User: The target is Carrier domain-containing protein.

Target sequence: MPENAELRKVADFLATQPAAAEVTYDDLTRAKTREELGISSLNMILILVNYLKEHTGGTVALKPEWVSRLNDVEGILSVFREIDRESRTAASA

Starting nanobody, numbered sequentially: QVQLQESGGGLVQAGGSLRLSCAASGNIDSFFLMGWYRQAPGKERELVAGILSRGSTEYADSVKGRFTISRDNAKNTVYLQMNSLKPEDTAVYYCAVIEQYIFSSSEDYIYWGQGTQVTVSS

Folding the sequences together gives this model.
């Protein structure tokens, strides 16, 4: 099976995070929910904070709406995707 | 800059209770999230409980039903009520606060307290 590049990117980032270091690419392909990944909502938010710093230098604010989207894998991916998009907009300004 | 001071730790017998407090130097209504982590010797720091700015709460499975996180905005303070304590709860407990938008040198958006020791004897 060819790897999904978006999932690989997320898996590689999660591997750098203490609260998610055991989560693999295969886990991301199989799990539907954040809880199935073994990541609490608080820890998922901390992971998101670290992603914001690394990919935006902290120029993108945390959005409260993201919390309700972190309950499943597709939601998590959609938030990461939104951050990547906003980071490109900030860089082009 | 936010400064956090934990208090309320100590030695307690199994089955007992403690209430941890975390006082923040800033207005905690402006914070995105506040939580408690703990670290036992030789283990990684792990989530215990968190409260979001909108009031929703999260708990580690190992403490659900026994621990309650709450917030007092008038005192800029977050509490962890720990009931039915077990020896496995022995750890240094750290308060953590996430601001919505801030740059910092080492803990982006995140501030940590110095920790308070909780020891549960059998």
């Amino acid at each position: 099976m060819p790897e999904n590049a978006e999932l690989r990117k997320v898996a590689d980032f999660l591997a750098t995070q203490p609260a998610a270091a055991e989560v693999t690419y295969d886990d991301l392909t199989r799990a539907k929910t954040r809880e199935e990944l073994g990541i609490s909502s608080l820890n998922m938010i901390l992971i998101l904070v670290n992603y914001l710093k690394e990919h935006t230098g902290g120029t993108v604010a945390l959005k409260p709406e993201w919390v309700s989207r972190l309950n499943d894998v597709e939601g998590i991916l959609s938030v990461f995707r939104e951050i990547d998009r906003e980071s490109r907009t900030a860089a082009s300004a | 800059q936010v400064q956090l001071q934990e208090s309320g730790g100590g030695l307690v017998q199994a089955g007992g209770s403690l209430r941890l407090s975390c006082a923040a130097s800033g207005n905690i209504d402006s914070f995105f999230l506040m939580g408690w982590y703990r670290q036992a010797p030789g283990k990684e720091r792990e989530l215990v409980a968190g409260i979001l700015s909108r009031g929703s709460t999260e708990y580690a499975d190992s403490v659900k039903g026994r621990f309650t996180i709450s917030r007092d905005n008038a005192k800029n303070t977050v509490y962890l009520q720990m009931n039915s304590l077990k020896p496995e709860d022995t750890a240094v407990y750290y308060c953590a606060v996430i601001e919505q938008y801030i740059f910092s040198s080492s803990e982006d958006y995140i501030y940590w307290g110095q920790g308070t020791q909780v020891t549960v004897s059998s």

Model: All structures and effects described here come from computation rather than experiment.

User: What does the binder mutation p.Phe31Tyr do?

Model: It is predicted to stabilize the complex and becomes the running best. Neither side chain at this CDR1 position touches the target steadily, so any benefit is probably indirect. Binder Phe32, Glu58 and Ile102 gain packing, while Tyr37 loses its hydrogen bond to target Asn43.

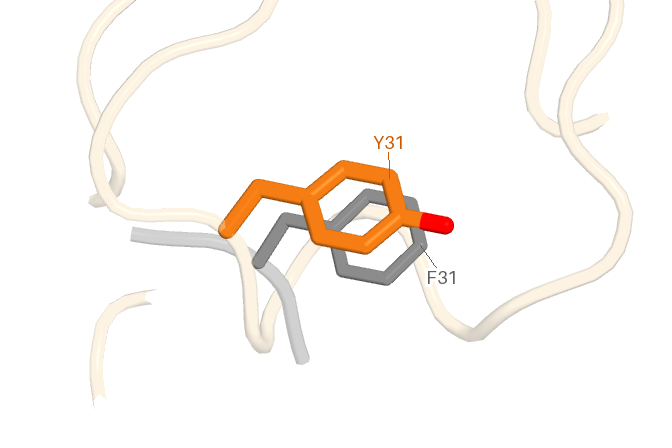
At p.Phe31Tyr no target residue is near enough to draw; close-ups show old side chains gray, new ones orange and target residues blue. Each close-up shows one of several predicted models, with close polar atoms joined by dashes; the text counts only contacts that most of the models share.

User: What about p.Gln100Tyr with p.Tyr101Val, in CDR3?

Model: The calculation disfavors this mutant, so it is dropped. Position 100 trades a backbone hydrogen bond with target Leu62 for packing on Pro64. Val101 loses the tyrosine's contacts with target Thr59 and Ala61, perhaps for lack of reach. Either mutation could be responsible.

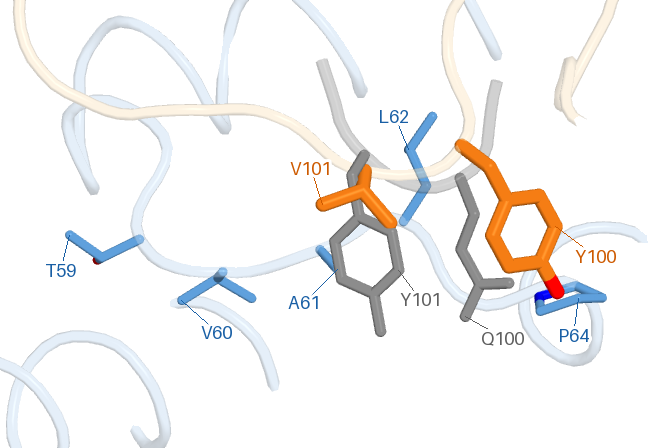
Mutations p.Gln100Tyr and p.Tyr101Val with target Thr59 to Leu62 and Pro64.

User: And p.Glu58Asp with p.Ser106Lys?

Model: These are predicted to destabilize the complex and are not kept. The pose shifts, and the shorter Asp58 in CDR2 leaves target Val67 to hydrogen-bond with Ser41 and pack on Leu42. In CDR3, Lys106 loses the backbone hydrogen bond to target Lys53, possibly through repulsion between like charges.

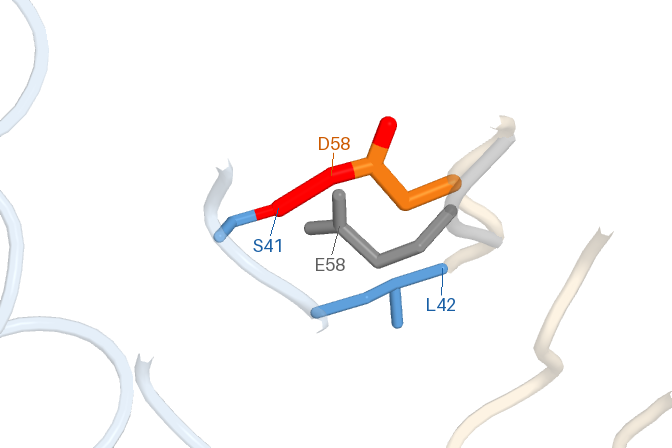
Mutation p.Glu58Asp with target Ser41 and Leu42.

User: How do p.Arg54Asn and p.Glu99Pro fare?

Model: The calculation strongly favors the pair, making this the running best. In CDR2, Asn54 packs on target Pro64, whereas arginine had no steady contact in the previous best. Pro99 only grazes target Leu62, as glutamate did, but may stiffen CDR3. Binder Leu33, Leu47 and Glu58 also gain packing on the target helix carrying Leu42. The credit cannot be divided between the mutations.

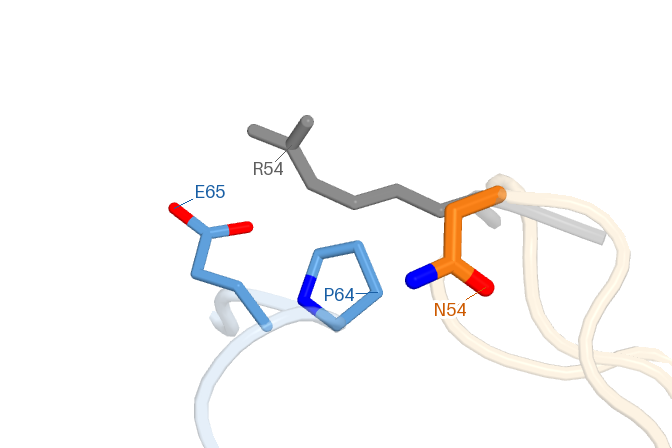
Mutation p.Arg54Asn with target Pro64 and Glu65.

User: What happens with p.Met34Val and p.Ser104Thr?

Model: Together they are predicted to stabilize the complex, and both join the running best. Position 34 in CDR1 has no steady target contact before or after. In CDR3, Thr104 keeps packing on target Gly57 but loses serine's hydrogen bonds to Lys53, Thr56 and Gly58. New packing elsewhere may compensate: binder Phe32 and Ile98 reach target Val49, and binder Leu52 reaches Pro64.

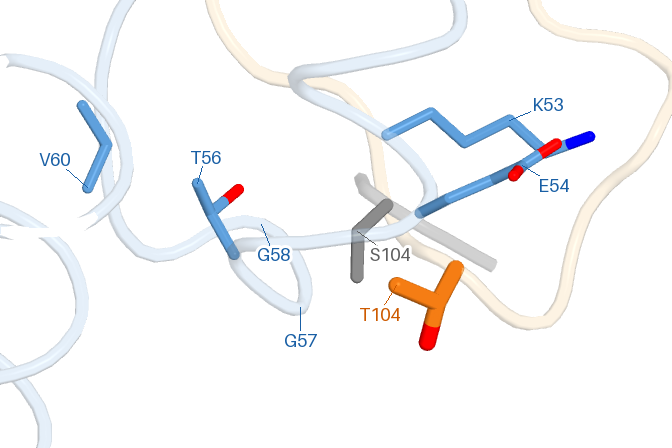
Mutation p.Ser104Thr with target Lys53, Glu54, Thr56 to Gly58 and Val60.

User: What does p.Gln100Pro do?

Model: It is disfavored by the calculation, so glutamine stays. The backbone hydrogen bond to target Leu62 survives, but binder Leu52, Ile98 and Tyr101 lose packing while Ile102 and Phe103 gain contacts. A second consecutive proline may bend CDR3 into a less suitable shape.

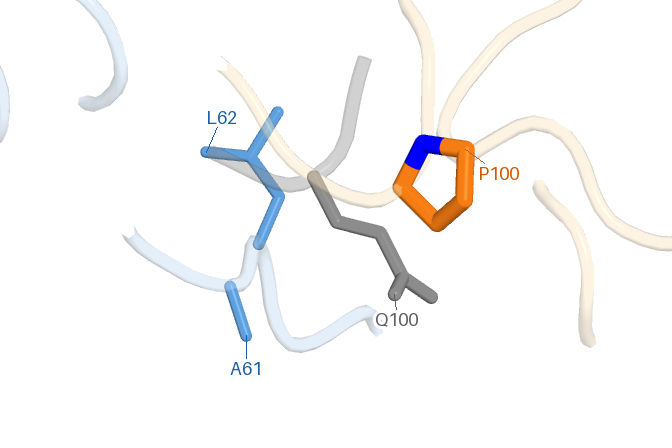
Mutation p.Gln100Pro with target Ala61 and Leu62.

User: And p.Tyr109Val, further along CDR3?

Model: A large destabilization is predicted, and tyrosine stays. Valine still packs on target Val49 and Lys53 but cannot form the hydrogen bond to Asn50, and packing elsewhere thins. This helix face seems to suit a broad ring with a polar tip.

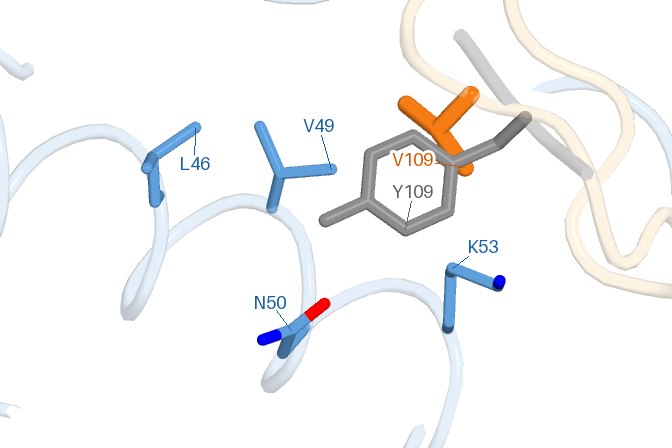
Mutation p.Tyr109Val with target Leu46, Val49, Asn50 and Lys53.

User: What about p.Ile102Val?

Model: The calculation strongly disfavors it, leaving the running best unchanged. Binder Ile102 packs against target Val49, Leu52, Lys53 and Leu62. Valine, one carbon smaller, retains only Leu62 of these, and its backbone hydrogen bond moves from target Gly58 to Val60. The extra carbon apparently helps fill a largely hydrophobic site between helix and loop.

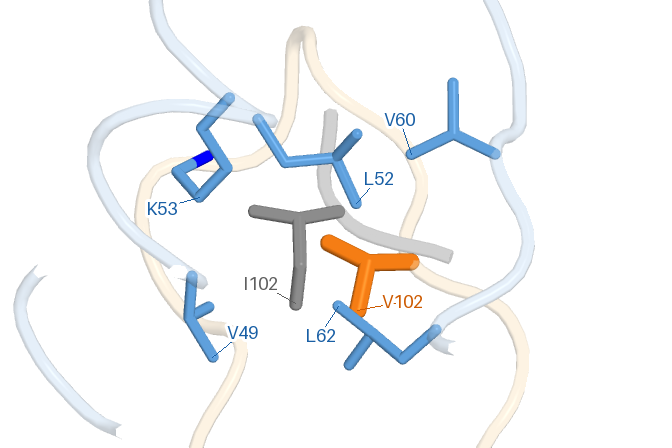
Mutation p.Ile102Val with target Val49, Leu52, Lys53, Val60 and Leu62.

User: How does p.Phe103Met compare?

Model: Predicted stability is about the same, and phenylalanine is retained. Its ring rests on target Gly58, while methionine merely brushes Lys53, suggesting that this CDR3 contact contributes little.

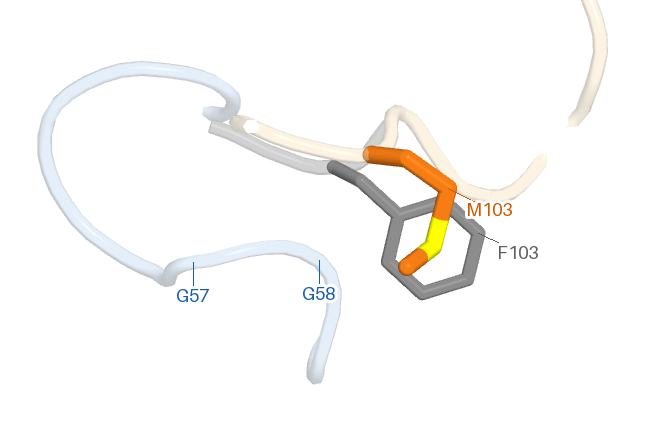
Mutation p.Phe103Met with target Gly57 and Gly58.

User: And p.Phe103Val?

Model: The calculation is essentially indifferent, so the running best stands. Valine has no steady target contact, and binder Ile102 loses its backbone hydrogen bond to target Gly58. Neither loss appears costly.

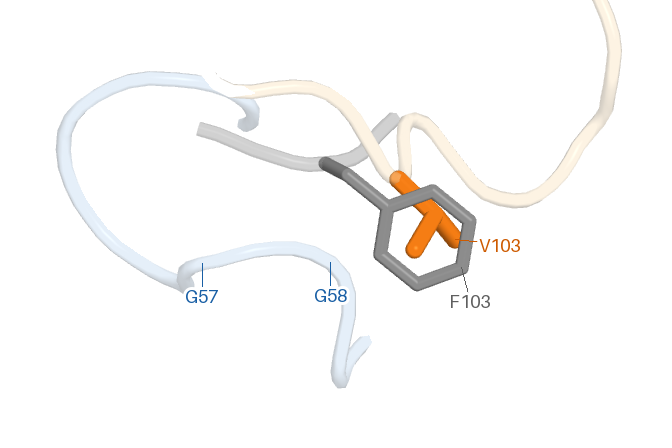
Mutation p.Phe103Val with target Gly57 and Gly58.

User: What of p.Ile102Asp with p.Phe103Arg?

Model: This mutant is predicted to destabilize the complex greatly and is discarded. The pose shifts, Asp102 loses all of isoleucine's contacts, and Arg103 only skims target Gly58 to Ala61. Placing a charge at the hydrophobic site of position 102 is the likelier cause, although arginine's effect is not isolated.

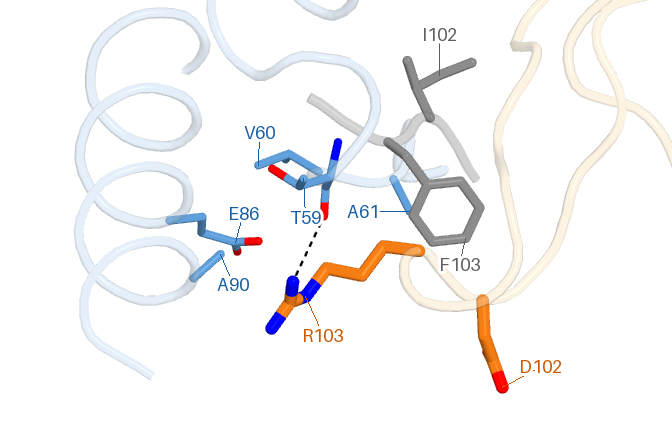
Mutations p.Ile102Asp and p.Phe103Arg with target Thr59 to Ala61, Glu86 and Ala90.

User: What do p.Glu58Asp and p.Ile98Met do together?

Model: They are strongly disfavored by the calculation, and neither is kept. The binder adopts another pose. Asp58 hydrogen-bonds to target Ser40 instead of Ser41, keeping Leu42 but losing Ile45, while position 98 in CDR3 moves from target Val49 to Ile45. Both Asp58 mutants fare worse, hinting that glutamate's length matters, but each carries a second mutation.

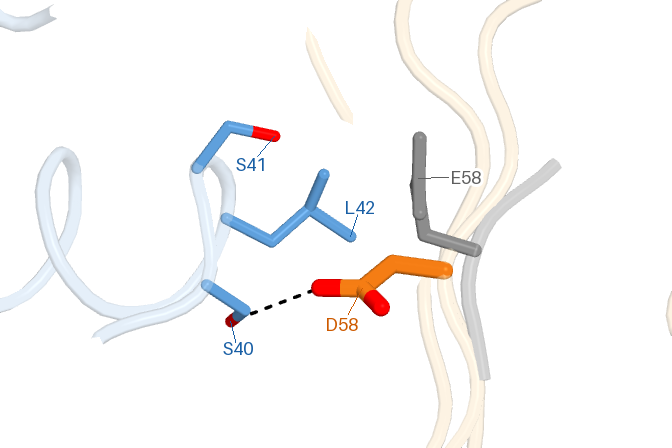
Mutation p.Glu58Asp with target Ser40, Ser41 and Leu42.

User: And p.Leu33Ile, in CDR1?

Model: It is predicted to destabilize the complex substantially, so leucine remains. Leucine hardly touches target Ile45, whereas isoleucine packs on Leu42 and Ile45, but in a different pose. Branching nearer the backbone may disturb the binder's fit; the local contacts alone do not explain the result.

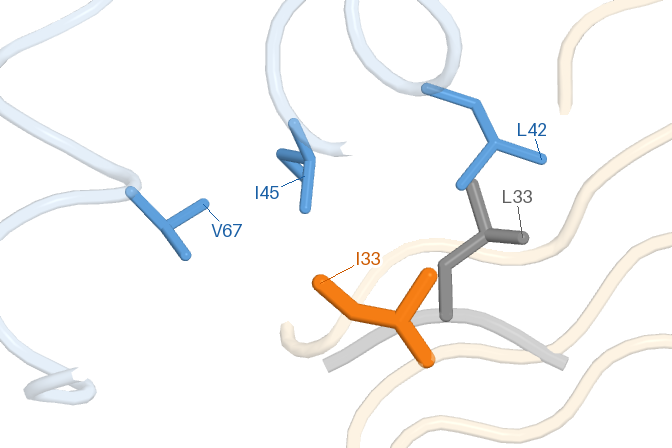
Mutation p.Leu33Ile with target Leu42, Ile45 and Val67.

User: What about p.Asn54Ser with p.Thr104Ser?

Model: The calculation disfavors this pair, and it is set aside. Ser54 only grazes target Pro64, where asparagine packed. Ser104 recovers its hydrogen bonds to target Lys53, Thr56 and Gly58, while binder Phe103 leaves Gly58. More hydrogen bonds evidently need not mean a better design, though the two effects cannot be separated.

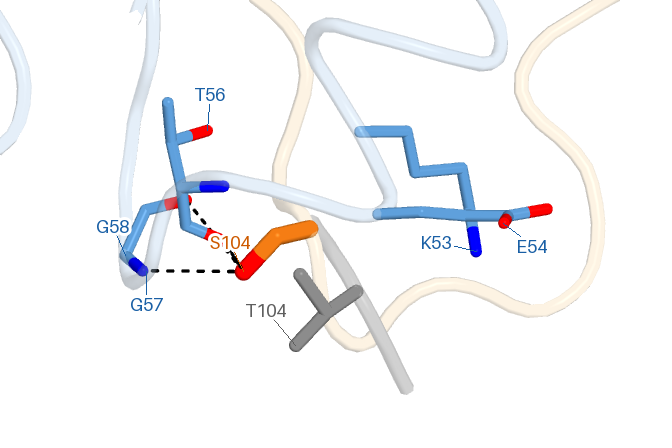
Mutation p.Thr104Ser with target Lys53, Glu54 and Thr56 to Gly58.

User: How do p.Phe32His and p.Ser53Tyr fare?

Model: The complex is predicted to be greatly destabilized, so both are rejected. Phe32 in CDR1 packs on target Ile45, Val49, Leu62, Lys63, Pro64 and Val67; the more polar histidine holds none of them, and the pose changes. In CDR2, position 53 goes from brushing target Pro64 to packing on Val67. Losing the hydrophobic ring probably dominates, but tyrosine may contribute.

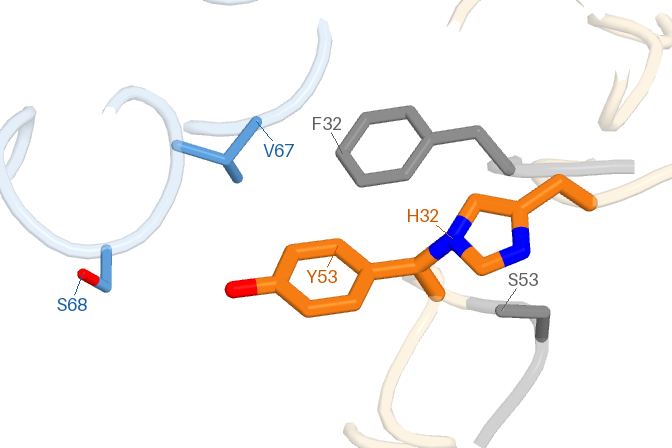
Mutations p.Phe32His and p.Ser53Tyr with target Val67 and Ser68.

User: And p.Asn54Phe?

Model: It is strongly disfavored, and asparagine stays. Phenylalanine still packs on target Pro64, but binder Phe32 and Ile98 lose target Val49, and binder Glu58 loses Ile45. The bulky ring may displace the binder, at a cost that new CDR3 contacts do not offset.

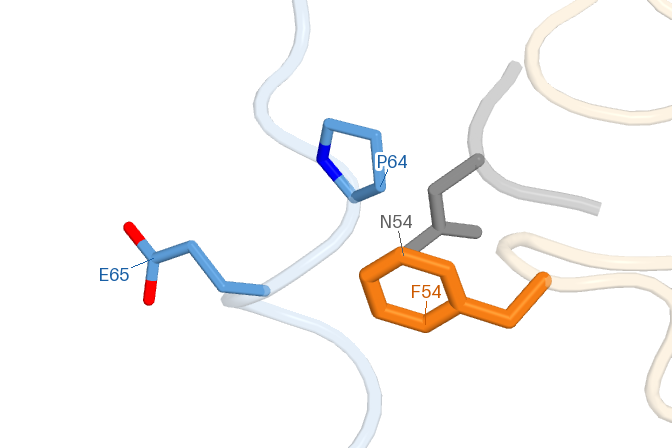
Mutation p.Asn54Phe with target Pro64 and Glu65.

User: Which design is best overall, and what does this target want?

Model: The best carries p.Phe31Tyr, p.Met34Val, p.Arg54Asn, p.Glu99Pro and p.Ser104Thr. The calculation strongly favors it over the start, and its interface is predicted with confidence.

Final sequence: QVQLQESGGGLVQAGGSLRLSCAASGNIDSYFLVGWYRQAPGKERELVAGILSNGSTEYADSVKGRFTISRDNAKNTVYLQMNSLKPEDTAVYYCAVIPQYIFTSSEDYIYWGQGTQVTVSS

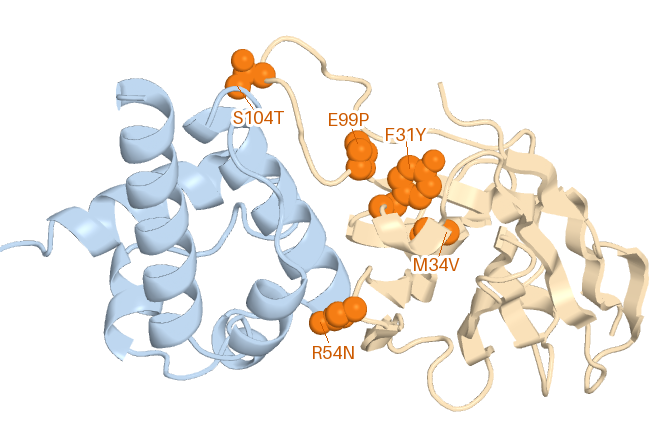
The whole final complex, with the target pale blue, the binder pale orange and the mutated side chains as orange spheres.

The predictions favor hydrophobic coverage of target Ile45, Val49, Leu52 and Leu62, using an aromatic ring at binder position 32 and isoleucine at 102. Binder Tyr109 adds packing and a hydrogen bond to target Asn50, and a compact asparagine at 54 suits target Pro64. With less certainty, they favor binder Glu58 reaching target Ser41, and Gln100 and Tyr101 lying along the target loop from Thr59 to Leu62. Binder position 103 tolerates other nonpolar residues.

They argue against shrinking binder positions 102 or 109, bulk at 54, proline at 100, isoleucine at 33, and probably polar side chains at 32 or 102.